Biochemist: A glutamine sits among the hydrophobic helix residues at this site on a STAS domain-containing protein from Thiomicrospira. The target sequence is: MSSQVTLPENLTIHHINDHFAELKQSILSENENLVFDAGQIDSIDTSGLQMLLALVENLKSREVSFNWQNVNSTLKDNALNIGLVSQLQLQ

The starting nanobody is: QVQLQESGGGLVQAGGSLRLSCKASGINIDESLLTWYRQAPGKERELVALILLDGEIRTVDSVKGRFTISRDNVQNTVYLEMNNLKPEDTAVYYCNAISYKGLSFYWGQGTQVTVSS

Modelled complex:
């Protein structure tokens, strides 16, 4: 079974603590497959990218597979600018 | 309880160097994503450098070639080596850690760096 996690609109320093709290249980409860839906992301800064990296590393450490859906230029360009595209598996 | 304690800040002349330290307790930094942020007066807190779990480093363009993040897993300590400091580097510098296993986000109290012209 896979589940979908819809990422919030603003993944920025002002909102990151709340988003982390909201997403944490969905990530920790998944043991098989997870799909990140990035279609809602309107803004992201490096704290948001750091959060996403932490979520991905948690899944990888537990050998839970994941995929991305609806990746937009906001997410992709910001991940590219700091060199995290491969670490986040954004392809 | 988790604590991140920065040290090593201070007043330095432009062109000078400082080494910041961040001692962690209550978490294991080899299981964490580690970052230095800074906040200049009147500005948003911004990332300066991060170190990936595999040891690869990322830095923002404004400090590229001048700042280096590193860690010592035995001492459970994160470092920021800052060289060729400029007045615009004046800020409170914060250590940040995310435990990827527990998905917990931690900030230090900050250490002031002041670069005079």
């Amino acid at each position: 079974m896979s589940s979908q996690v819809t990422l919030p609109e603003n993944l920025t320093i002002h909102h990151i603590n709340d988003h982390f709290a909201e997403l944490k249980q969905s990530i920790l409860s998944e043991n098989e497959n997870l799909v990140f839906d990035a279609g809602q992301i309107d803004s992201i800064d490096t704290s948001g990218l750091q959060m996403l990296l932490a979520l991905v590393e948690n899944l990888k450490s537990r050998e839970v597979s994941f995929n991305w859906q609806n990746v937009n230029s906001t997410l992709k360009d910001n991940a590219l600018n700091i060199g995290l595209v491969s670490q986040l598996q954004l392809q | 309880q988790v604590q991140l304690q920065e040290s090593g800040g201070g007043l330095v002349q432009a062109g000078g160097s400082l080494r910041l330290s961040c001692k962690a307790s209550g978490i294991n930094i080899d299981e964490s994503l580690l970052t230095w942020y800074r906040q200049a007066p009147g500005k948003e807190r911004e990332l300066v450098a991060l170190i990936l779990l595999d040891g690869e480093i990322r830095t923002v363009d404004s400090v590229k070639g001048r700042f280096t993040i590193s860690r010592d897993n035995v001492q459970n300590t994160v470092y920021l080596e800052m060289n060729n400091l400029k007045p615009e580097d004046t800020a409170v510098y914060y250590c940040n850690a995310i435990s990827y296993k527990g998905l917990s986000f931690y900030w230090g109290q900050g250490t002031q760096v002041t670069v005079s012209s």

Numbering each chain sequentially, without an antibody scheme, how do they meet?

Structural biologist: Every structure and effect here is a prediction, and none comes from measurement. That glutamine, target Q50, hydrogen-bonds to binder T35, Y37 and N96. In CDR3, L103 lies against target F20, I27, L28, L55 and their neighbours, while CDR2 reaches target I82 to Q87.

Biochemist: Each step is compared with the best design so far, the reference. What does L52K+L53V do in CDR2?

Structural biologist: It is expected to reduce affinity. Binder K52 trades leucine's packing on target L84 and Q87 for a salt bridge to E57. The shorter binder V53 loses its hold on E57, which may outweigh the new charge pair.

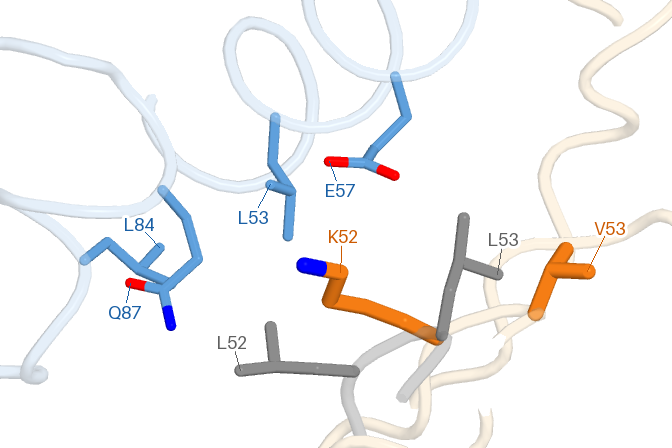
L52K+L53V near target L53, E57, L84 and Q87, with old side chains gray, new ones orange and target residues blue. In every panel, a dashed line is a polar contact in that particular model; the text counts only contacts that most of the models share.

Biochemist: And L52K+R58Q+S104D?

Structural biologist: Weaker binding is predicted. D104 in CDR3 forms a salt bridge with target K24, but binder K52 only grazes the surface, and Q58 drops arginine's hydrogen bonds to the target's I82 and G83 backbone. Binder Y37 and N96 also lose their bonds to Q50.

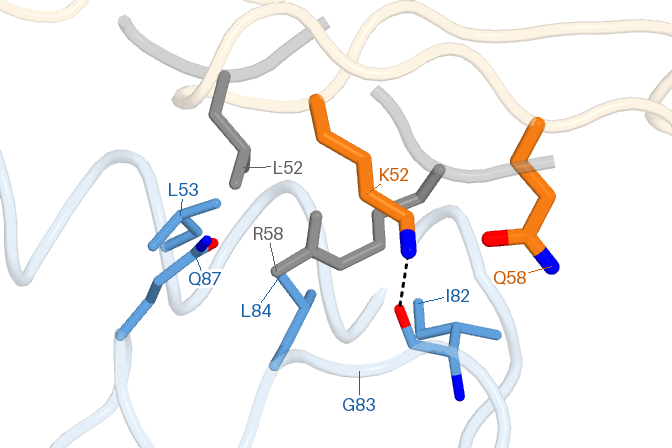
R58Q+L52K beside target I82, G83, L84 and Q87.

Biochemist: What about E56I+R58Q in CDR2?

Structural biologist: This pair is predicted to bind more weakly. Binder I56 hardly reaches target Q87, like the glutamate before it, and Q58 gives up the backbone bonds to I82 and G83. The added hydrophobic group apparently finds little to cover.

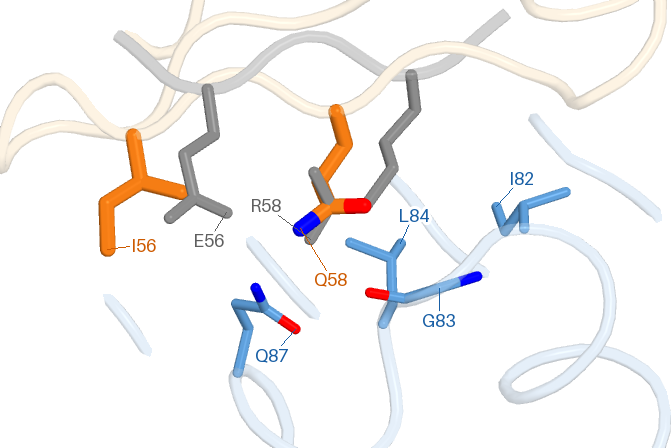
R58Q+E56I with target I82, G83, L84 and Q87.

Biochemist: How does L33F+R58H fare?

Structural biologist: Affinity is expected to fall. F33 in CDR1 keeps leucine's contacts with target L53 and A54 and adds E57, while H58 bonds to target I82 but no longer G83. Binder N96 loses its Q50 bond and I98 leaves A54, so the ring may disturb its neighbours.

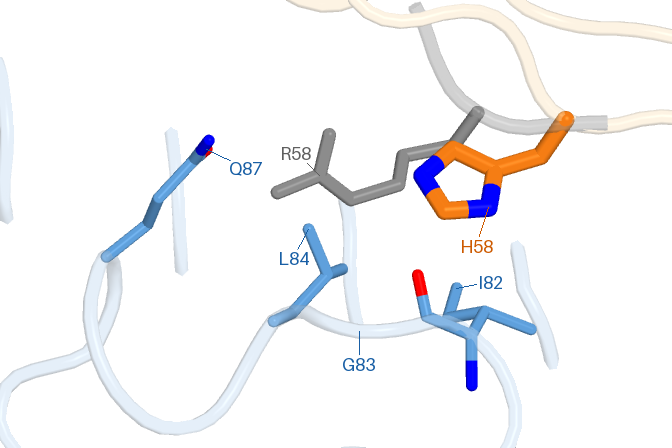
R58H next to target I82, G83, L84 and Q87.

Biochemist: What follows from L33N+Y100N+L103I?

Structural biologist: Binding is predicted to weaken. Binder N33 exchanges hydrophobic packing for a hydrogen bond to target E57, N100 loses target S61, and I103 keeps most of leucine's partners but misses A54. Poorer cover around target L53 and A54 is a plausible cause.

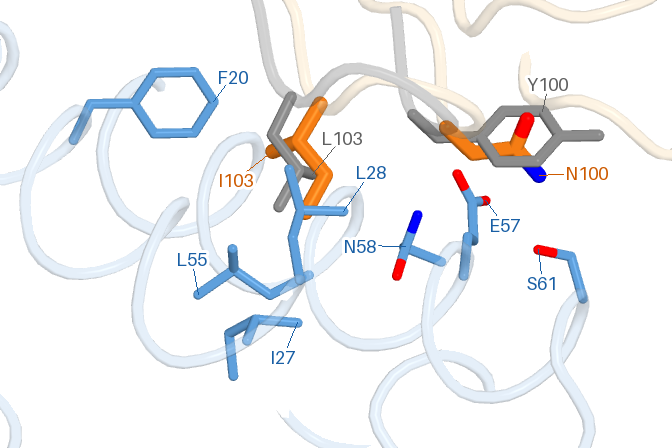
L103I+Y100N among target F20, I27, L28, L55, E57 and N58.

Biochemist: And L33W+L52I?

Structural biologist: These replacements are expected to reduce affinity. Despite its size, binder W33 retains target L53 but loses A54, and I52 retains Q87 but loses L84. As with F33, binder I98 leaves A54, suggesting that aromatic bulk fits poorly here.

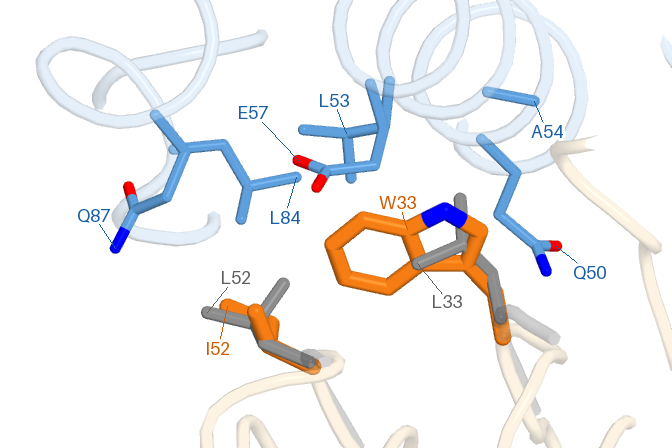
L33W+L52I facing target L53, A54, L84 and Q87.

Biochemist: What happens with E56F+Y100Q+S104P?

Structural biologist: It is predicted to bind far more weakly. Binder F56 gains packing on target Q87, but Q100 loses E57 and S61, and L103 slips off I27 and L55. Proline restricts the backbone and might distort CDR3, though its effect is not isolated.

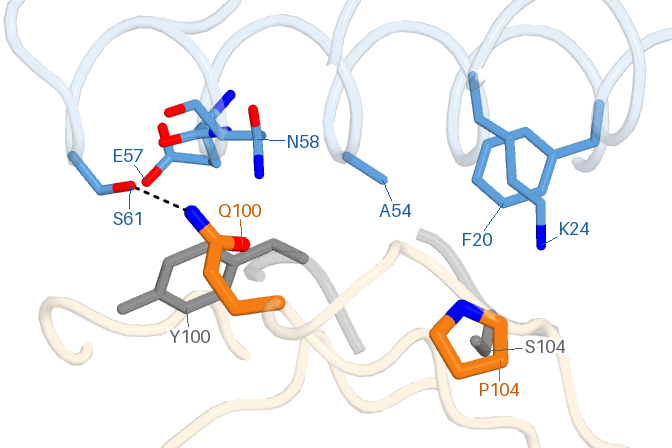
Y100Q+S104P near target F20, K24, E57, N58 and S61.

Biochemist: How about Y100D+F105Y in CDR3?

Structural biologist: Predicted affinity is about unchanged, so the starting design remains the reference. Binder D100 swaps tyrosine's packing for hydrogen bonds to target S61 and the N58 backbone. Y105 keeps target F20 and adds I16 and N17. Gains and losses may cancel.

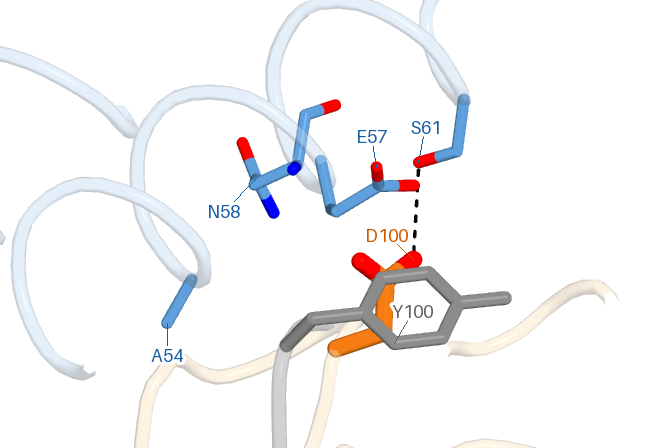
Y100D beside target A54, E57, N58 and S61.

Biochemist: And L52F+Y100E+L103Q?

Structural biologist: A large drop in affinity is expected. The model cannot place this variant reliably, so its contacts are unknown. Putting polar glutamine where binder L103 meets a hydrophobic patch is a likely cost, but the other replacements may contribute.

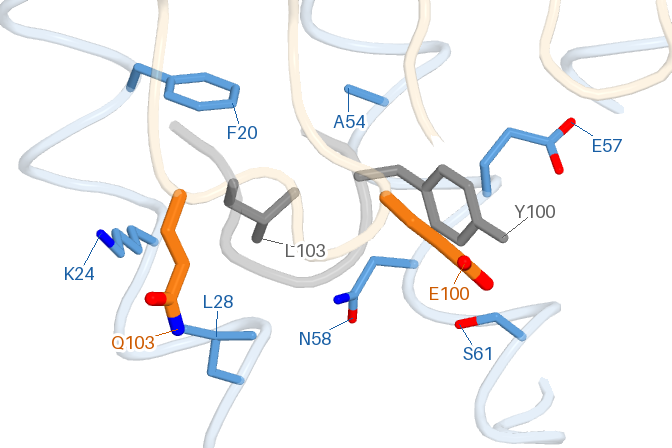
L103Q+Y100E laid onto the reference pose, near target F20, K24, L28, E57 and N58.

Biochemist: What does Y100L+S104D do?

Structural biologist: It is expected to enhance affinity, and it becomes the reference. Binder L100 keeps target E57 and the backbone bond to N58, while exchanging S61 for A54, whose methyl group suits leucine. Where serine hardly made contact, D104 pairs with the positive target K24. Either could matter, although D104 did not rescue its earlier combination.

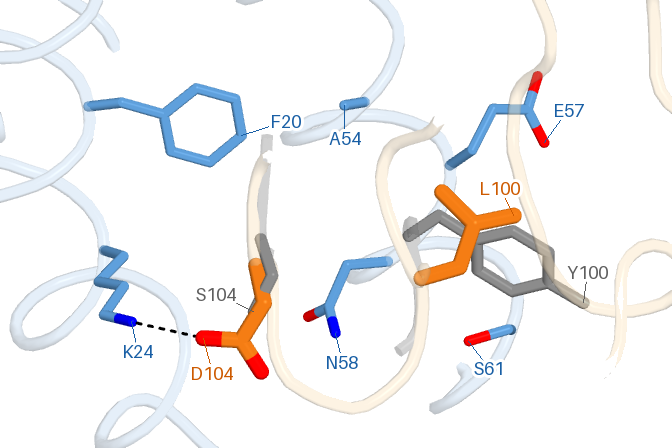
Y100L+S104D with target K24, A54, E57, N58 and S61.

Biochemist: On that reference, what about L52K+R58Q?

Structural biologist: Binding is predicted to stay much the same, and the pair is not kept. Binder K52 gains a salt bridge to target E57 but approaches the like-charged K60. Q58 moves the backbone bond from target G83 to I82, and both new residues bond to Q87. Repulsion and the cost of shedding water may offset these additions.

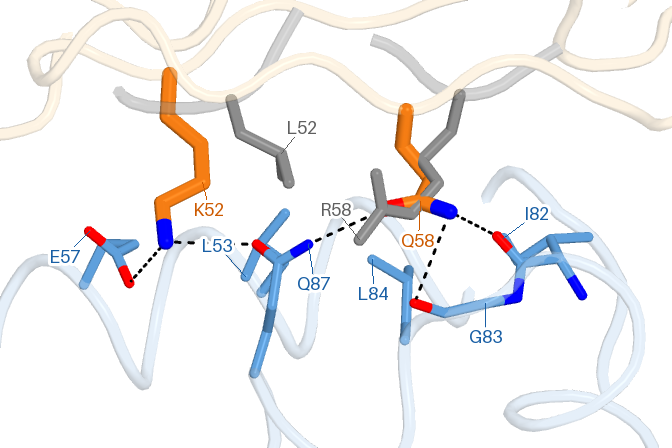
R58Q+L52K near target L53, E57, I82, G83 and Q87.

Biochemist: And T35E+G102S?

Structural biologist: That is expected to reduce affinity. E35 in CDR1 still hydrogen-bonds to target Q50, and S102 in CDR3 stays as peripheral as glycine. Binder Y37 loses target S47. A longer, charged side chain may sit poorly among Q50's neutral partners.

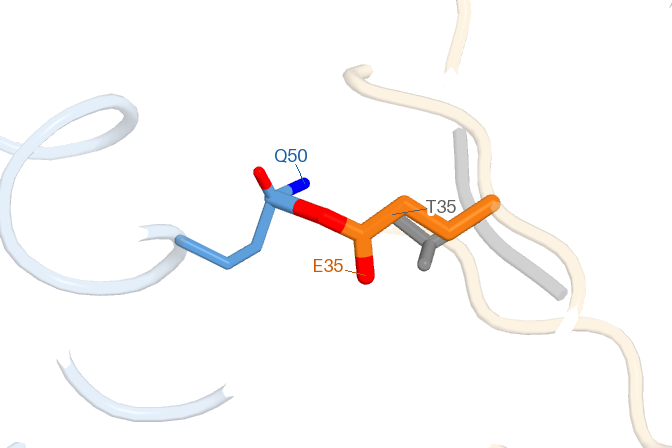
T35E beside target Q50.

Biochemist: What comes of T35S+R58H+L100E?

Structural biologist: Much weaker binding is predicted. Binder S35 and H58 preserve the bonds to target Q50 and G83, but E100 leaves A54 and E57 for N58 and S61. Binder E44 also stops packing on target H14. Losing leucine's hydrophobic contact may hurt, though the contacts do not fully explain so large a drop.

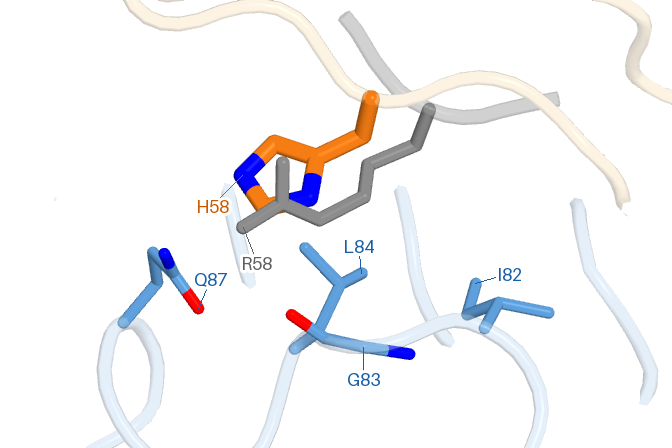
R58H with target I82, G83, L84 and Q87.

Biochemist: How does L52K+F105M compare?

Structural biologist: It is predicted to bind more tightly, and both replacements carry forward. Binder K52 leaves target Q87 for a salt bridge with E57, while flexible M105 covers I16 and F20 as phenylalanine does. Binder R45, L47 and L50 gain packing on target I13, I82 and L53, respectively. Earlier K52 combinations bring no predicted gain, so the bridge alone is an unlikely explanation.

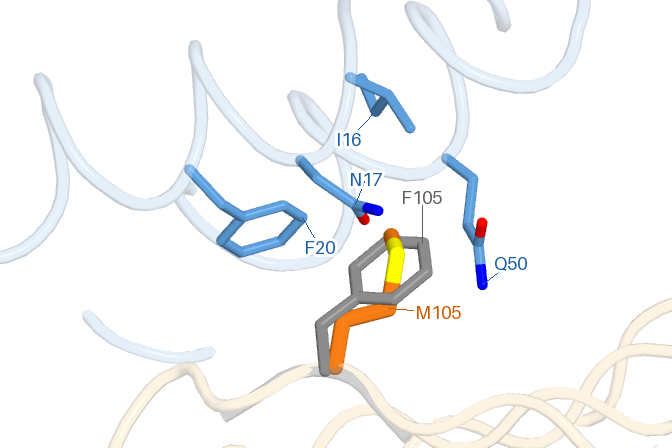
F105M against target I16, N17, F20 and Q50.

Biochemist: From there, what does T35D+D104I do?

Structural biologist: Affinity is expected to decline. Binder I104 cannot keep the salt bridge to target K24. D35 bonds to target Q50 as threonine does, but binder Y37 loses its hold on that glutamine. Either loss could be responsible.

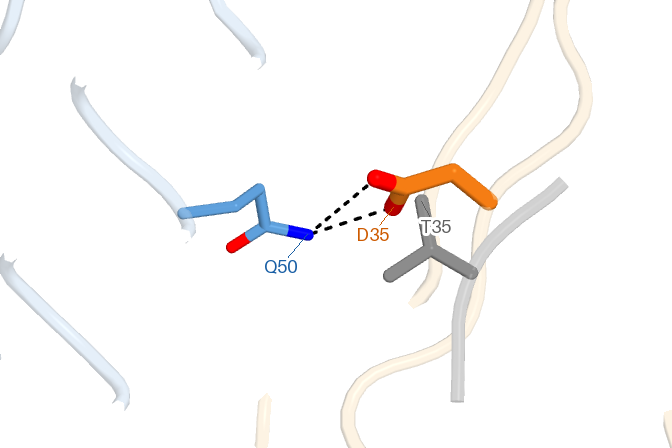
T35D next to target Q50.

Biochemist: And N96S+L100F in CDR3?

Structural biologist: This is predicted to bind far more weakly. Binder F100 keeps leucine's contacts, but the shorter S96 no longer reaches target Q50, and binder Y37 loses both Q50 and S47. That points to a disrupted polar network, without ruling out the larger ring.

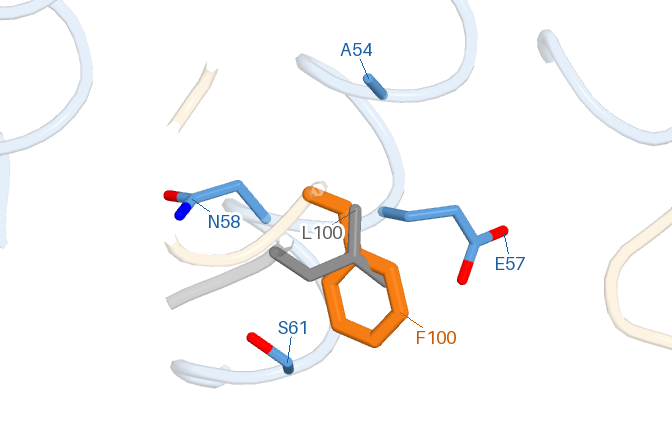
L100F near target A54, E57, N58 and S61.

Biochemist: What about E56T+R58Q+G102T?

Structural biologist: Together they are expected to enhance affinity, giving a new reference. Binder T56 gives up a hydrogen bond to target Q87, Q58 bonds to the backbone of I82 instead of G83, and T102 remains marginal. Binder K52 now rests on target L53, although close to K60. The contacts offer no clear cause, and earlier R58Q combinations show no predicted benefit.

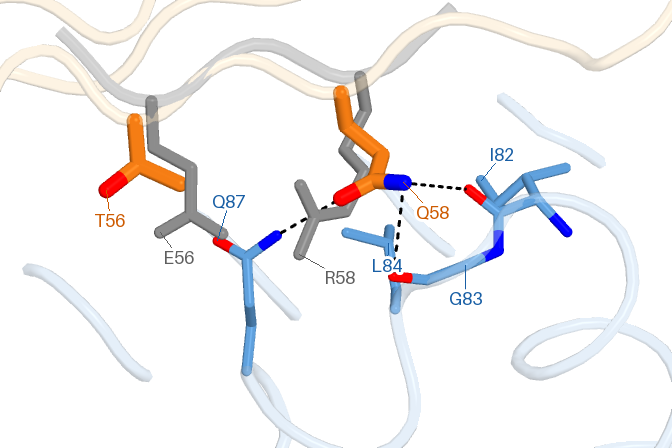
R58Q+E56T beside target I82, G83, L84 and Q87.

Biochemist: How does L100I+K101R fare?

Structural biologist: Predicted affinity holds roughly level, and the reference stays. Binder I100 retains leucine's contacts and adds packing on target N58, while R101, like lysine, only brushes L28 and N58. These conservative replacements appear to be tolerated.

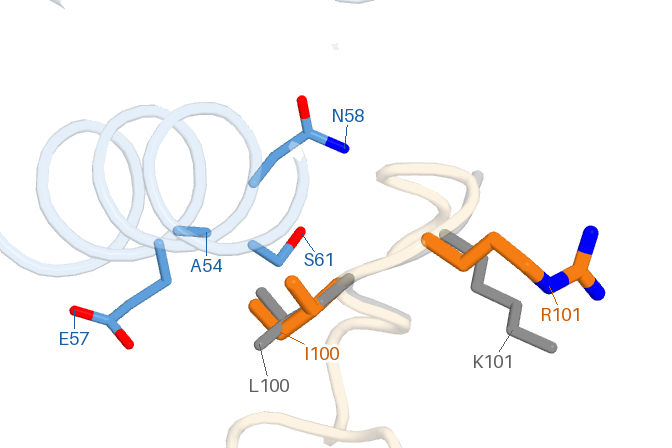
L100I+K101R with target A54, E57, N58 and S61.

Biochemist: And I98L+M105I?

Structural biologist: The prediction is weaker binding. In CDR3, L98 keeps target F20 and A54 but loses Q50, and branched I105 keeps F20 but loses I16 and N17. Both remain hydrophobic, so shape and reach probably matter.

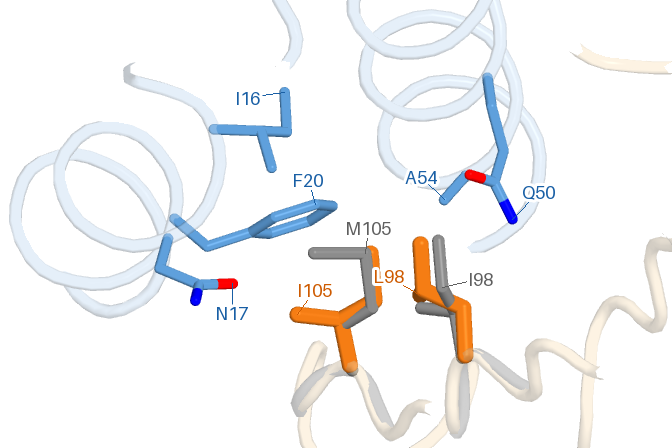
I98L+M105I among target I16, N17, F20, Q50 and A54.

Biochemist: Which design is best overall?

Structural biologist: The one carrying L52K+E56T+R58Q+Y100L+G102T+S104D+F105M, which is predicted to bind far more tightly than the start, with a confidently modelled interface. Its sequence is: QVQLQESGGGLVQAGGSLRLSCKASGINIDESLLTWYRQAPGKERELVALIKLDGTIQTVDSVKGRFTISRDNVQNTVYLEMNNLKPEDTAVYYCNAISLKTLDMYWGQGTQVTVSS

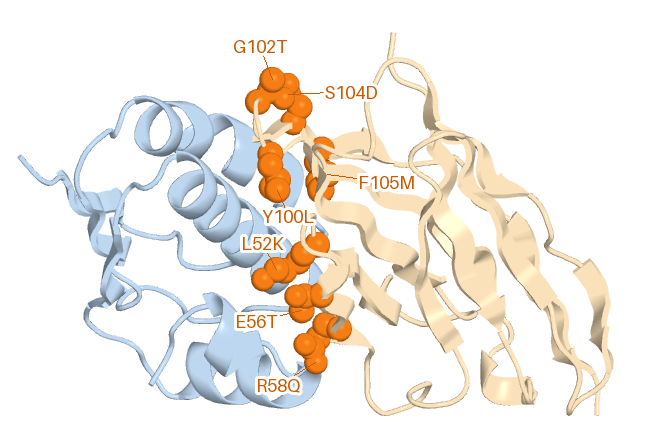
The final complex, with the target pale blue, the binder pale orange and side chains that differ from the start as orange spheres.

Biochemist: So what does this target want from a binder?

Structural biologist: The predictions favor neutral hydrogen-bonding partners around target Q50, namely binder T35, Y37 and N96. Around these they favor well-fitted hydrophobic side chains: binder L33 on target L53 and A54, I98 on F20 and A54, leucine or isoleucine at 100, L103 in the patch around target I27 and L55, and M105 across I16 and F20. At the edges, binder D104 and K52 complement target K24 and E57, while Q58 bonds to the I82 backbone, though their value depends on the accompanying replacements.

The predictions argue against aromatic bulk at binder position 33, acids at 35, a shorter residue at 96, a polar one at 103 and proline at 104. Each of those appears only in combination, so these cautions are inferences.